# Side-chain changes in a nanobody against a bacterial CHAD domain protein

The starting design was a 118-residue nanobody set against the helices of a bacterial CHAD domain-containing protein.

Target sequence: MTQSKVAGLLESLTRLIPGISGYQAKEKRRSADKAVREKAAGAVIRCRGRISRLITEMSRNGDLASLKSIGALERVAIRLERLEDELRHAAYGYTGFFDEAGVGQDELALLYEFDIELLSESEKLEGLVPDQQAGTTEGWLQSLSDTVGVVQRSFEDRKRVVERKDPG

Starting nanobody: EVQLVESGGGLVQPGGSLRLSCTASGMIFSYSFMGWYRQAPGNQRELAATISNNGFTQYADSVKGRFTISRDKNTVYLQMNSLKPEDTAVYYCHLHTISDDTGIQDYWGQGTQVTVSS

Predicted starting complex, target first:
């Protein structure tokens, strides 16, 4: 039943990126891959933008709690900047994935599962940053840091699928 | 050989609870999605719940809020609460994985019957 699983996964991915072609057609694989990575990078950029705005507002306040929180926010902003760069400038090792005439249904399913994970988790990032912050940042910043970690690991695991080819 | 060892099915009244478990033995995974698909009589097999090694979960709309999937290494658990007759199905443990030695692999359990009495 792998065929119906692949179709369902592509349907789910299409809800996240309307009009995405998927990976079945060889000539579409590079553009589909780029669409997923750019969508995730866009979510990361939006989150970093909200963090930057909070840092600016907190700098104007100048109290001790704000100064401690700014340092933590700056560290997360650096992680987001690095993550955005990795998504946009993916450094794949050797792979036949983009050039192979066929790709297995198991490979399609796994790649779509990773796409959905990557996109779903990256879209959560912006919503974890409050519009305005006074006082402590510990709760929401920890949730944000954990989600950044999930996005990062999801992208690395996705790269393994792209960097592997069918046995034999 | 990877083996999926399933347990936890049975008969339960509507509104009751069951907990399924599944352990993947015989290999070390680089990455995986684990969970359950279910098949009711006359229907096609459908996703119930999955969880990745990164903790990302997905649920069918029909089970959201009632089922909770969790994972401890190679063992996955499905807590099924507020069970309905519509949840009656064979639940198949599923492992979709990538391994350095064997590449991409897709494994299915033998299935566990869950029956919610009317």
């Amino acid at each position: 039943m792998t065929q119906s699983k692949v179709a369902g996964l592509l349907e789910s991915l299409t809800r996240l990126i309307p009009g995405i072609s998927g990976y079945q057609a060889k000539e579409k694989r590079r553009s589909a891959d780029k669409a997923v990575r750019e969508k995730a990078a866009g979510a990361v950029i939006r989150c970093r933008g909200r963090i930057s705005r909070l840092i600016t507002e907190m700098s104007r306040n100048g109290d001790l709690a704000s100064l401690k929180s700014i340092g933590a926010l700056e560290r997360v902003a650096i992680r987001l900047e690095r993550l955005e760069d990795e998504l946009r400038h993916a450094a794949y090792g050797y792979t036949g994935f983009f050039d192979e005439a066929g790709v297995g249904q198991d490979e399609l399913a796994l790649l779509y599962e990773f796409d959905i994970e990557l996109l779903s988790e990256s879209e959560k990032l912006e919503g974890l940053v409050p519009d305005q912050q006074a006082g402590t940042t510990e709760g929401w910043l920890q949730s944000l840091s954990d989600t950044v970690g999930v996005v990062q690991r999801s992208f690395e695991d996705r790269k393994r699928v792209v960097e592997r080819k069918d046995p034999g | 050989e990877v083996q999926l060892v399933e347990s936890g099915g049975g008969l339960v009244q509507p509104g009751g609870s069951l907990r399924l478990s599944c352990t993947a033995s015989g290999m070390i995974f680089s990455y995986s999605f684990m969970g359950w698909y279910r098949q009711a009589p006359g229907n096609q097999r459908e996703l119930a719940a999955t969880i990745s090694n990164n903790g990302f979960t997905q649920y069918a709309d029909s089970v959201k809020g009632r089922f909770t999937i969790s994972r401890d290494k190679n063992t996955v658990y499905l807590q099924m609460n507020s069970l309905k007759p519509e949840d009656t199905a064979v639940y198949y443990c599923h492992l979709h994985t990538i391994s350095d030695d064997t590449g991409i692999q897709d494994y299915w359990g033998q299935g566990t019957q869950v029956t919610v009495s009317s």

Residues are numbered sequentially along each chain, without an antibody numbering scheme. All structures and effects described here came from computational prediction, and real binding may differ.

The nanobody lay across a largely acidic helix. Its CDR1 placed Phe33 against target Leu110, Glu113 and Phe114, while CDR2 reached the stretch from Ile116 to Glu121. CDR3 covered target Asp106 to Leu110 and, together with the framework, met Lys5 near the target's N terminus. Each mutant was made from the best design so far, called the baseline, and compared with it.

## 1. H96L

Binder His96, in CDR3, hydrogen-bonded to target Lys5, Glu113 and the backbone of Asp106, and packed against Asp106, Ala109 and Leu110. Changing it to leucine was predicted to improve binding, and H96L entered the baseline.

Leu96 kept the packing without the hydrogen bonds. Elsewhere, binder Tyr31 and Gln58 gained hydrogen bonds to target Arg160 and Glu113, respectively, while binder His94 lost its bond to Lys5. Leucine probably suited the nonpolar Ala109 and Leu110 patch because it could cover it without burying polar atoms.

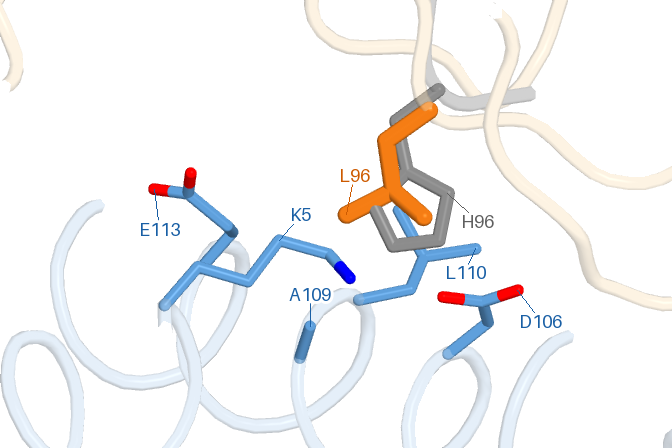
H96L near target Lys5, Asp106, Ala109, Leu110 and Glu113, with the old side chain gray, the new one orange and target residues blue. Each close-up shows one of several predicted models, with close polar atoms joined by dashes; only those that persist from model to model count as bonds in the text.

## 2. F56Y

In CDR2, Phe56 rested on target Ile116, Glu117, Ser120 and Glu121. The tyrosine mutant ranked far lower.

It could not be docked with confidence, so its contacts were unknown. Tyrosine adds only a hydroxyl, and the site may have had little tolerance for a polar tip.

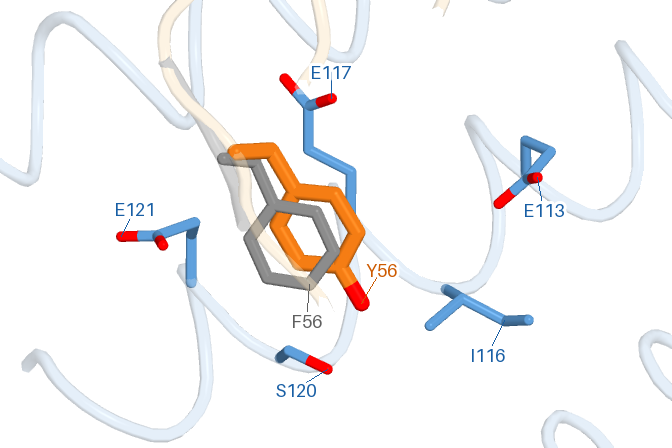
F56Y laid onto the baseline pose, beside target Glu113, Ile116, Glu117, Ser120 and Glu121.

## 3. L96W and I104D

Two CDR3 residues changed together. Leu96 had touched target Asp106, Ala109 and Leu110, and Ile104 had touched Asp106, Glu107, Leu110 and Arg164. The mutant was expected to be a much weaker binder.

No reliable binding arrangement emerged. Tryptophan may have been too bulky, and aspartate may have been repelled by target Asp106 and Glu107, but the two effects could not be separated.

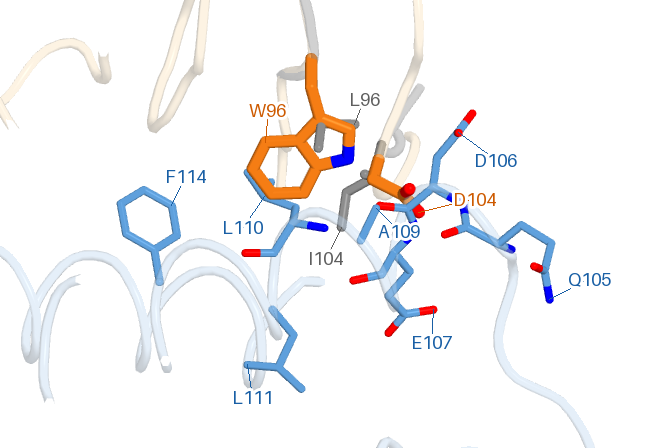
L96W and I104D overlaid on the baseline pose, with target Asp106, Glu107, Ala109, Leu110 and nearby residues.

## 4. Q58N and D106S

Binder Gln58, in CDR2, hydrogen-bonded to target Glu113. Binder Asp106, in CDR3, formed a salt bridge with target Lys5, but also packed and made a backbone hydrogen bond against the target's own Asp106, bringing two negative charges close. This mutant came out ahead in the prediction, and both changes joined H96L in the baseline.

Ser106 hydrogen-bonded to target Lys5 and Asp106, and Asn58 to target Ser12. The pose shifted, and binder Tyr31 left Arg160 to bond with Glu117. In the framework, Arg45 gained a backbone hydrogen bond to target Ser4, and Leu47 met Gly8. Relief of charge repulsion was a plausible reason, although neither change was tested alone.

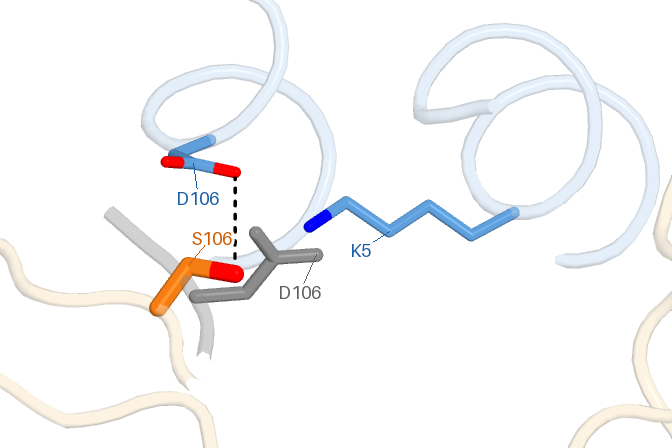
D106S in the binder, beside target Lys5 and Asp106.

## 5. F33W and I98H

Binder Phe33 lay against target Leu110, Glu113 and Phe114, while Ile98, in CDR3, contacted Leu110, Phe114, Arg160 and Val161. Together, these changes were predicted to impair binding greatly.

Trp33 packed on Glu113 and Glu117 instead, and His98 only grazed its neighbors. Neither touched Phe114, so weaker coverage of the target's hydrophobic patch probably mattered, though each change's share was unclear.

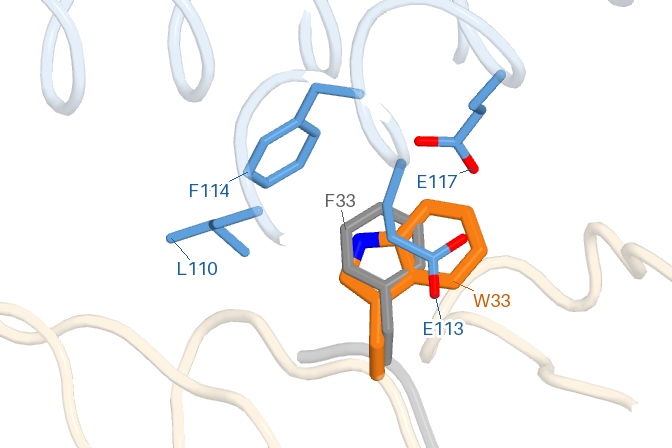
F33W with target Leu110, Glu113, Phe114 and Glu117.

## 6. Y31F and F33L

Both changes fell in CDR1. Tyr31 had packed on target Phe114 and Asp157 and hydrogen-bonded to Glu117, while Phe33 had covered Leu110, Glu113 and Phe114. The mutant was predicted to bind far worse.

Phe31 kept its packing and added Leu110, but had no hydroxyl for Glu117. Leu33 no longer reached Phe114. Binder Arg45, Leu47 and Asn58 also lost their contacts with the target's N-terminal helix, suggesting a disturbance that spread beyond the loop.

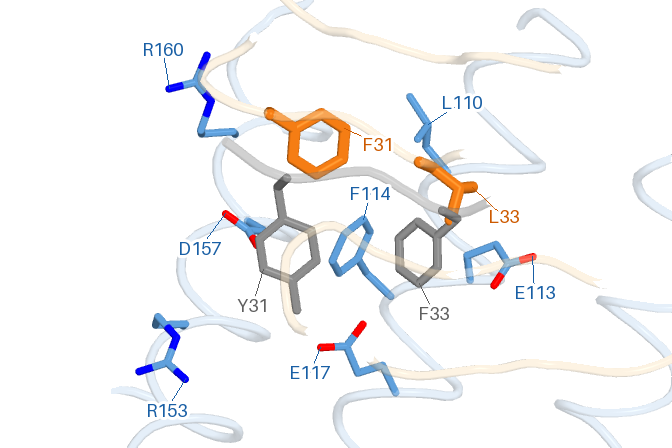
Y31F and F33L among target Leu110, Glu113, Phe114, Glu117, Asp157 and nearby residues.

## 7. T50N and G103I

Thr50, in CDR2, both packed against and hydrogen-bonded to target Glu113, whereas Gly103, in CDR3, had no lasting contact. This pair of changes ranked lower than the baseline.

Asn50 kept the hydrogen bond but not the packing, and Ile103 merely brushed target Asp166. CDR3 gained contacts with Arg160 and Arg164, while those to Gly8 and Ser12 disappeared. Losing either threonine's packing or glycine's flexibility could have been responsible.

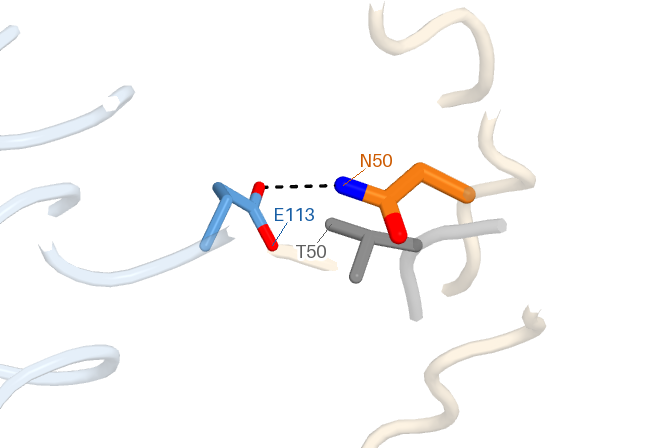
T50N beside target Glu113.

## 8. T102Y and I104F

This mutant placed two aromatic rings in CDR3, where Thr102 had made no persistent contact and Ile104 had packed on target Asp106, Glu107 and Leu110. It came out far behind in the prediction.

Tyr102 reached target Arg164, and Phe104 kept isoleucine's partners. The contacts therefore did not explain the decline.

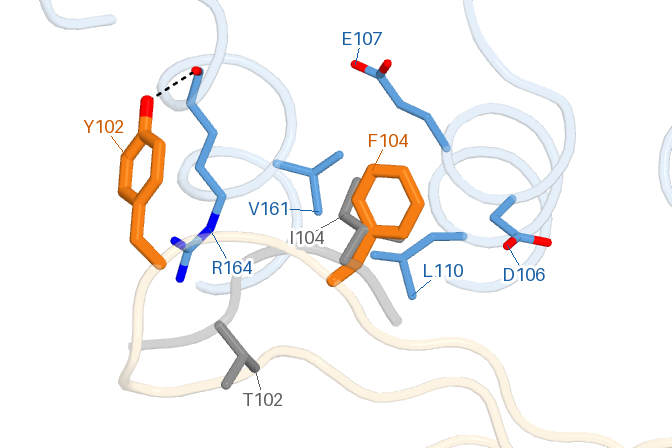
I104F and T102Y with target Asp106, Glu107, Leu110, Val161 and Arg164.

## 9. N54K and T102S

In the baseline, CDR2 residue Asn54 packed on target Val150, and binder Thr102 had no stable partner. A weaker binder was expected from changing them to lysine and serine.

Lys54 traded Val150 for a salt bridge with Asp157, Ser102 remained unengaged, and binder Arg45 lost its bond to Ser4. An exposed salt bridge competes with water, so it may have offered too little in return.

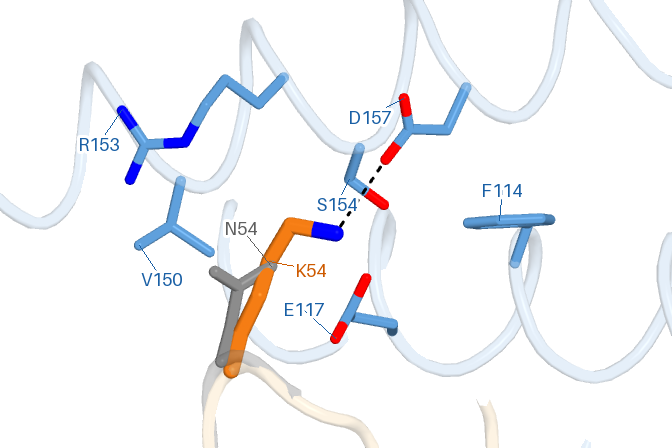
N54K near target Glu117, Val150, Arg153, Asp157 and their neighbors.

## 10. N58R and I104L

Binder Asn58 hydrogen-bonded to target Ser12, and Ile104 sat against target Asp106, Glu107 and Leu110. The double mutant was predicted to bind worse.

Arg58 formed a salt bridge with Glu113 and packed on Ile116, while Leu104 touched the same residues as before. Binder Thr50 lost its hydrogen bond to Glu113, and the framework contacts with Ser4 and Gly8 vanished. Arginine may have displaced existing interactions, though an effect of the leucine could not be excluded.

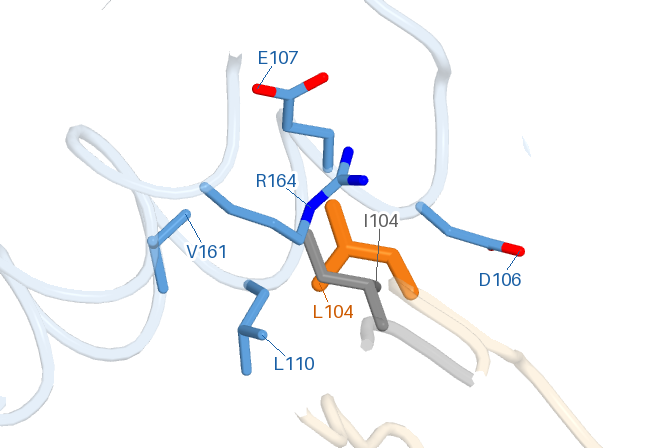
I104L with target Asp106, Glu107, Leu110, Val161 and Arg164.

## 11. F56K and H94Y

These changes lay on opposite sides of the interface, with Phe56 on target Ile116, Glu117, Ser120 and Glu121, and His94, in CDR3, on target Lys5. The mutant ranked far below the baseline.

Its position on the target was too uncertain to assign contacts. Despite the nearby glutamates, lysine may have been a poor substitute for a flat nonpolar ring, consistent with mutant 2. H94Y could also have contributed.

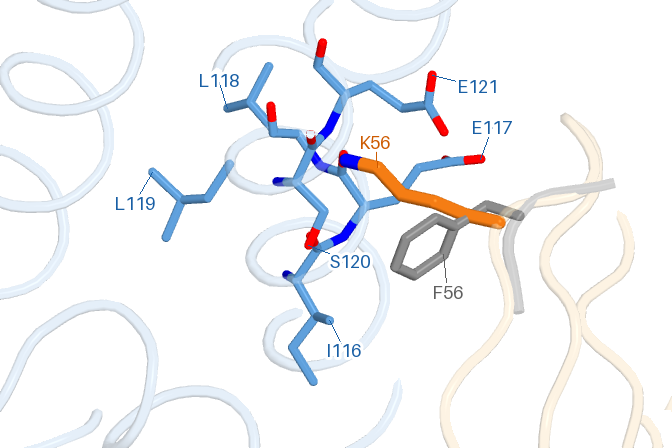
F56K superimposed on the baseline pose, beside target Ile116 through Glu121.

## 12. F33L

Binder Phe33, with its contacts to target Leu110, Glu113 and Phe114, was changed to leucine on its own. This was predicted to impair binding.

Leu33 again missed Phe114, probably because it lacked the ring's reach. Binder Tyr31 gained Leu110 but lost its Glu117 bond, and the Ser4 and Gly8 contacts were lost too. The steeper fall of mutant 6 suggested that Y31F had added a cost, although both mutants lacked the Glu117 bond.

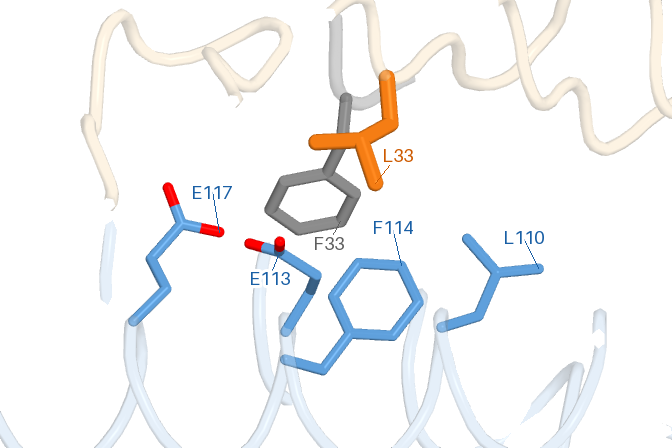
F33L beside target Leu110, Glu113, Phe114 and Glu117.

## 13. N54I

Here isoleucine replaced binder Asn54, which had touched target Val150. The prediction put this mutant far behind.

Ile54 kept Val150 and also packed on Glu117 and Glu121, while framework Asp61 came near the like-charged target Glu11. Isoleucine may have shielded the glutamates from water without offering hydrogen bonds. Taken with the lysine mutant, this suggested a preference for a compact polar residue.

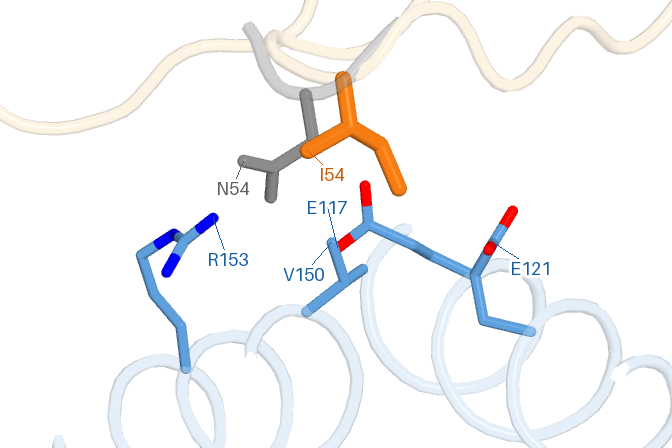
N54I with target Glu117, Glu121, Val150 and Arg153.

## 14. S52I

Ser52, in CDR2, donated a hydrogen bond to target Glu117. With isoleucine in its place, the nanobody was expected to be a far weaker binder.

Ile52 packed on Glu113, Ile116 and Glu117, and binder Asn54 gained hydrogen bonds to Ser120 and Glu121. However, binder Tyr31 lost both its Phe114 contact and its Glu117 bond. Glu117 was thus stripped of two hydroxyl partners, a loss the new contacts apparently could not offset.

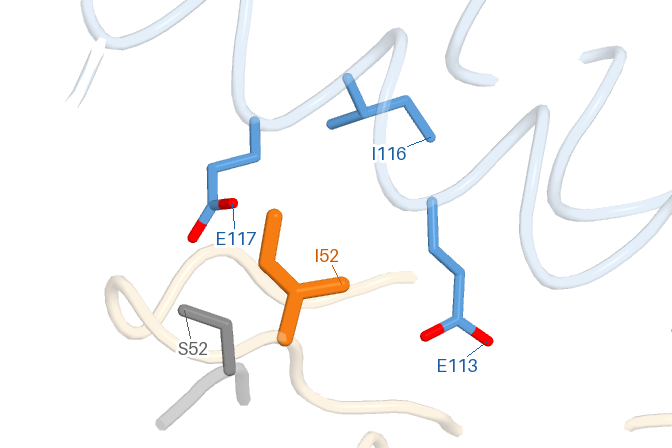
S52I beside target Glu113, Ile116 and Glu117.

## 15. F33Y

This change added a hydroxyl to binder Phe33, the ring lying on target Leu110, Glu113 and Phe114. The mutant was predicted to bind much worse.

Tyr33 kept all that packing and added hydrogen bonds to Glu117 and the Glu113 backbone, while binder Ile98 lost Phe114. These contacts did not readily explain so large a drop. With the leucine and tryptophan mutants, the result suggested a site closely matched to phenylalanine.

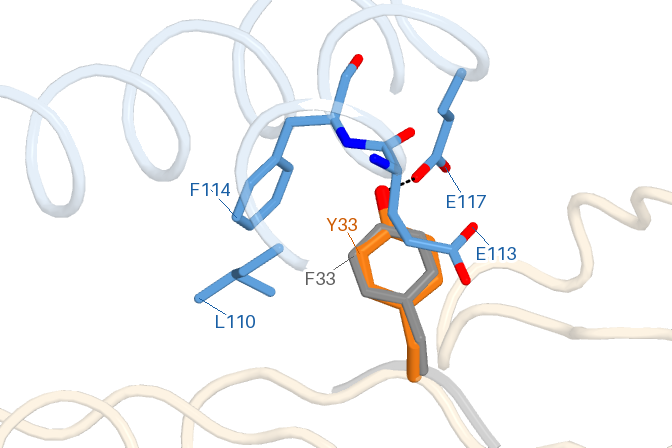
F33Y with target Leu110, Glu113, Phe114 and Glu117.

## The best design and what the target wants

Mutant 4, carrying H96L, Q58N and D106S, was the best overall. It ranked far higher than the starting design, and its interface was predicted with moderate confidence.

Final nanobody: EVQLVESGGGLVQPGGSLRLSCTASGMIFSYSFMGWYRQAPGNQRELAATISNNGFTNYADSVKGRFTISRDKNTVYLQMNSLKPEDTAVYYCHLLTISDDTGIQSYWGQGTQVTVSS

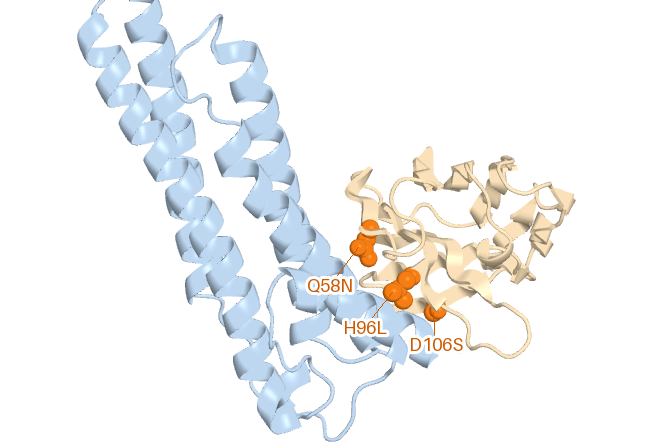
The whole final complex, with the target pale blue, the binder pale orange and the side chains that differ from the start as orange spheres.

The predictions favored a nonpolar center over target Ala109, Leu110 and Phe114, supplied by binder Phe33, Leu96, Ile98 and Ile104, with Phe56 farther along the helix at Ile116. Phenylalanine was preferred at both 33 and 56, where even an added hydroxyl was heavily penalized. The isoleucines were changed only in pairs with other residues, so their individual importance was less certain.

Around that center, the predictions favored neutral polar side chains: binder Tyr31 and Ser52 for target Glu117, Thr50 for Glu113, and a compact Asn54 near Val150. They also favored, as a pair, binder Asn58 facing target Ser12 and binder Ser106 between target Lys5 and Asp106. Salt bridges from binder Asp61 to Arg15 and Asp100 to Arg160 completed the modelled interface but were not tested.

By these predictions, a binder should avoid acidic residues beside target Asp106, nonpolar replacements at positions 52 and 54, and extra aromatic bulk in CDR3. Added contacts were a poor guide on their own, since mutants that gained a salt bridge at 54 or 58, or hydrogen bonds at 33, all ranked lower.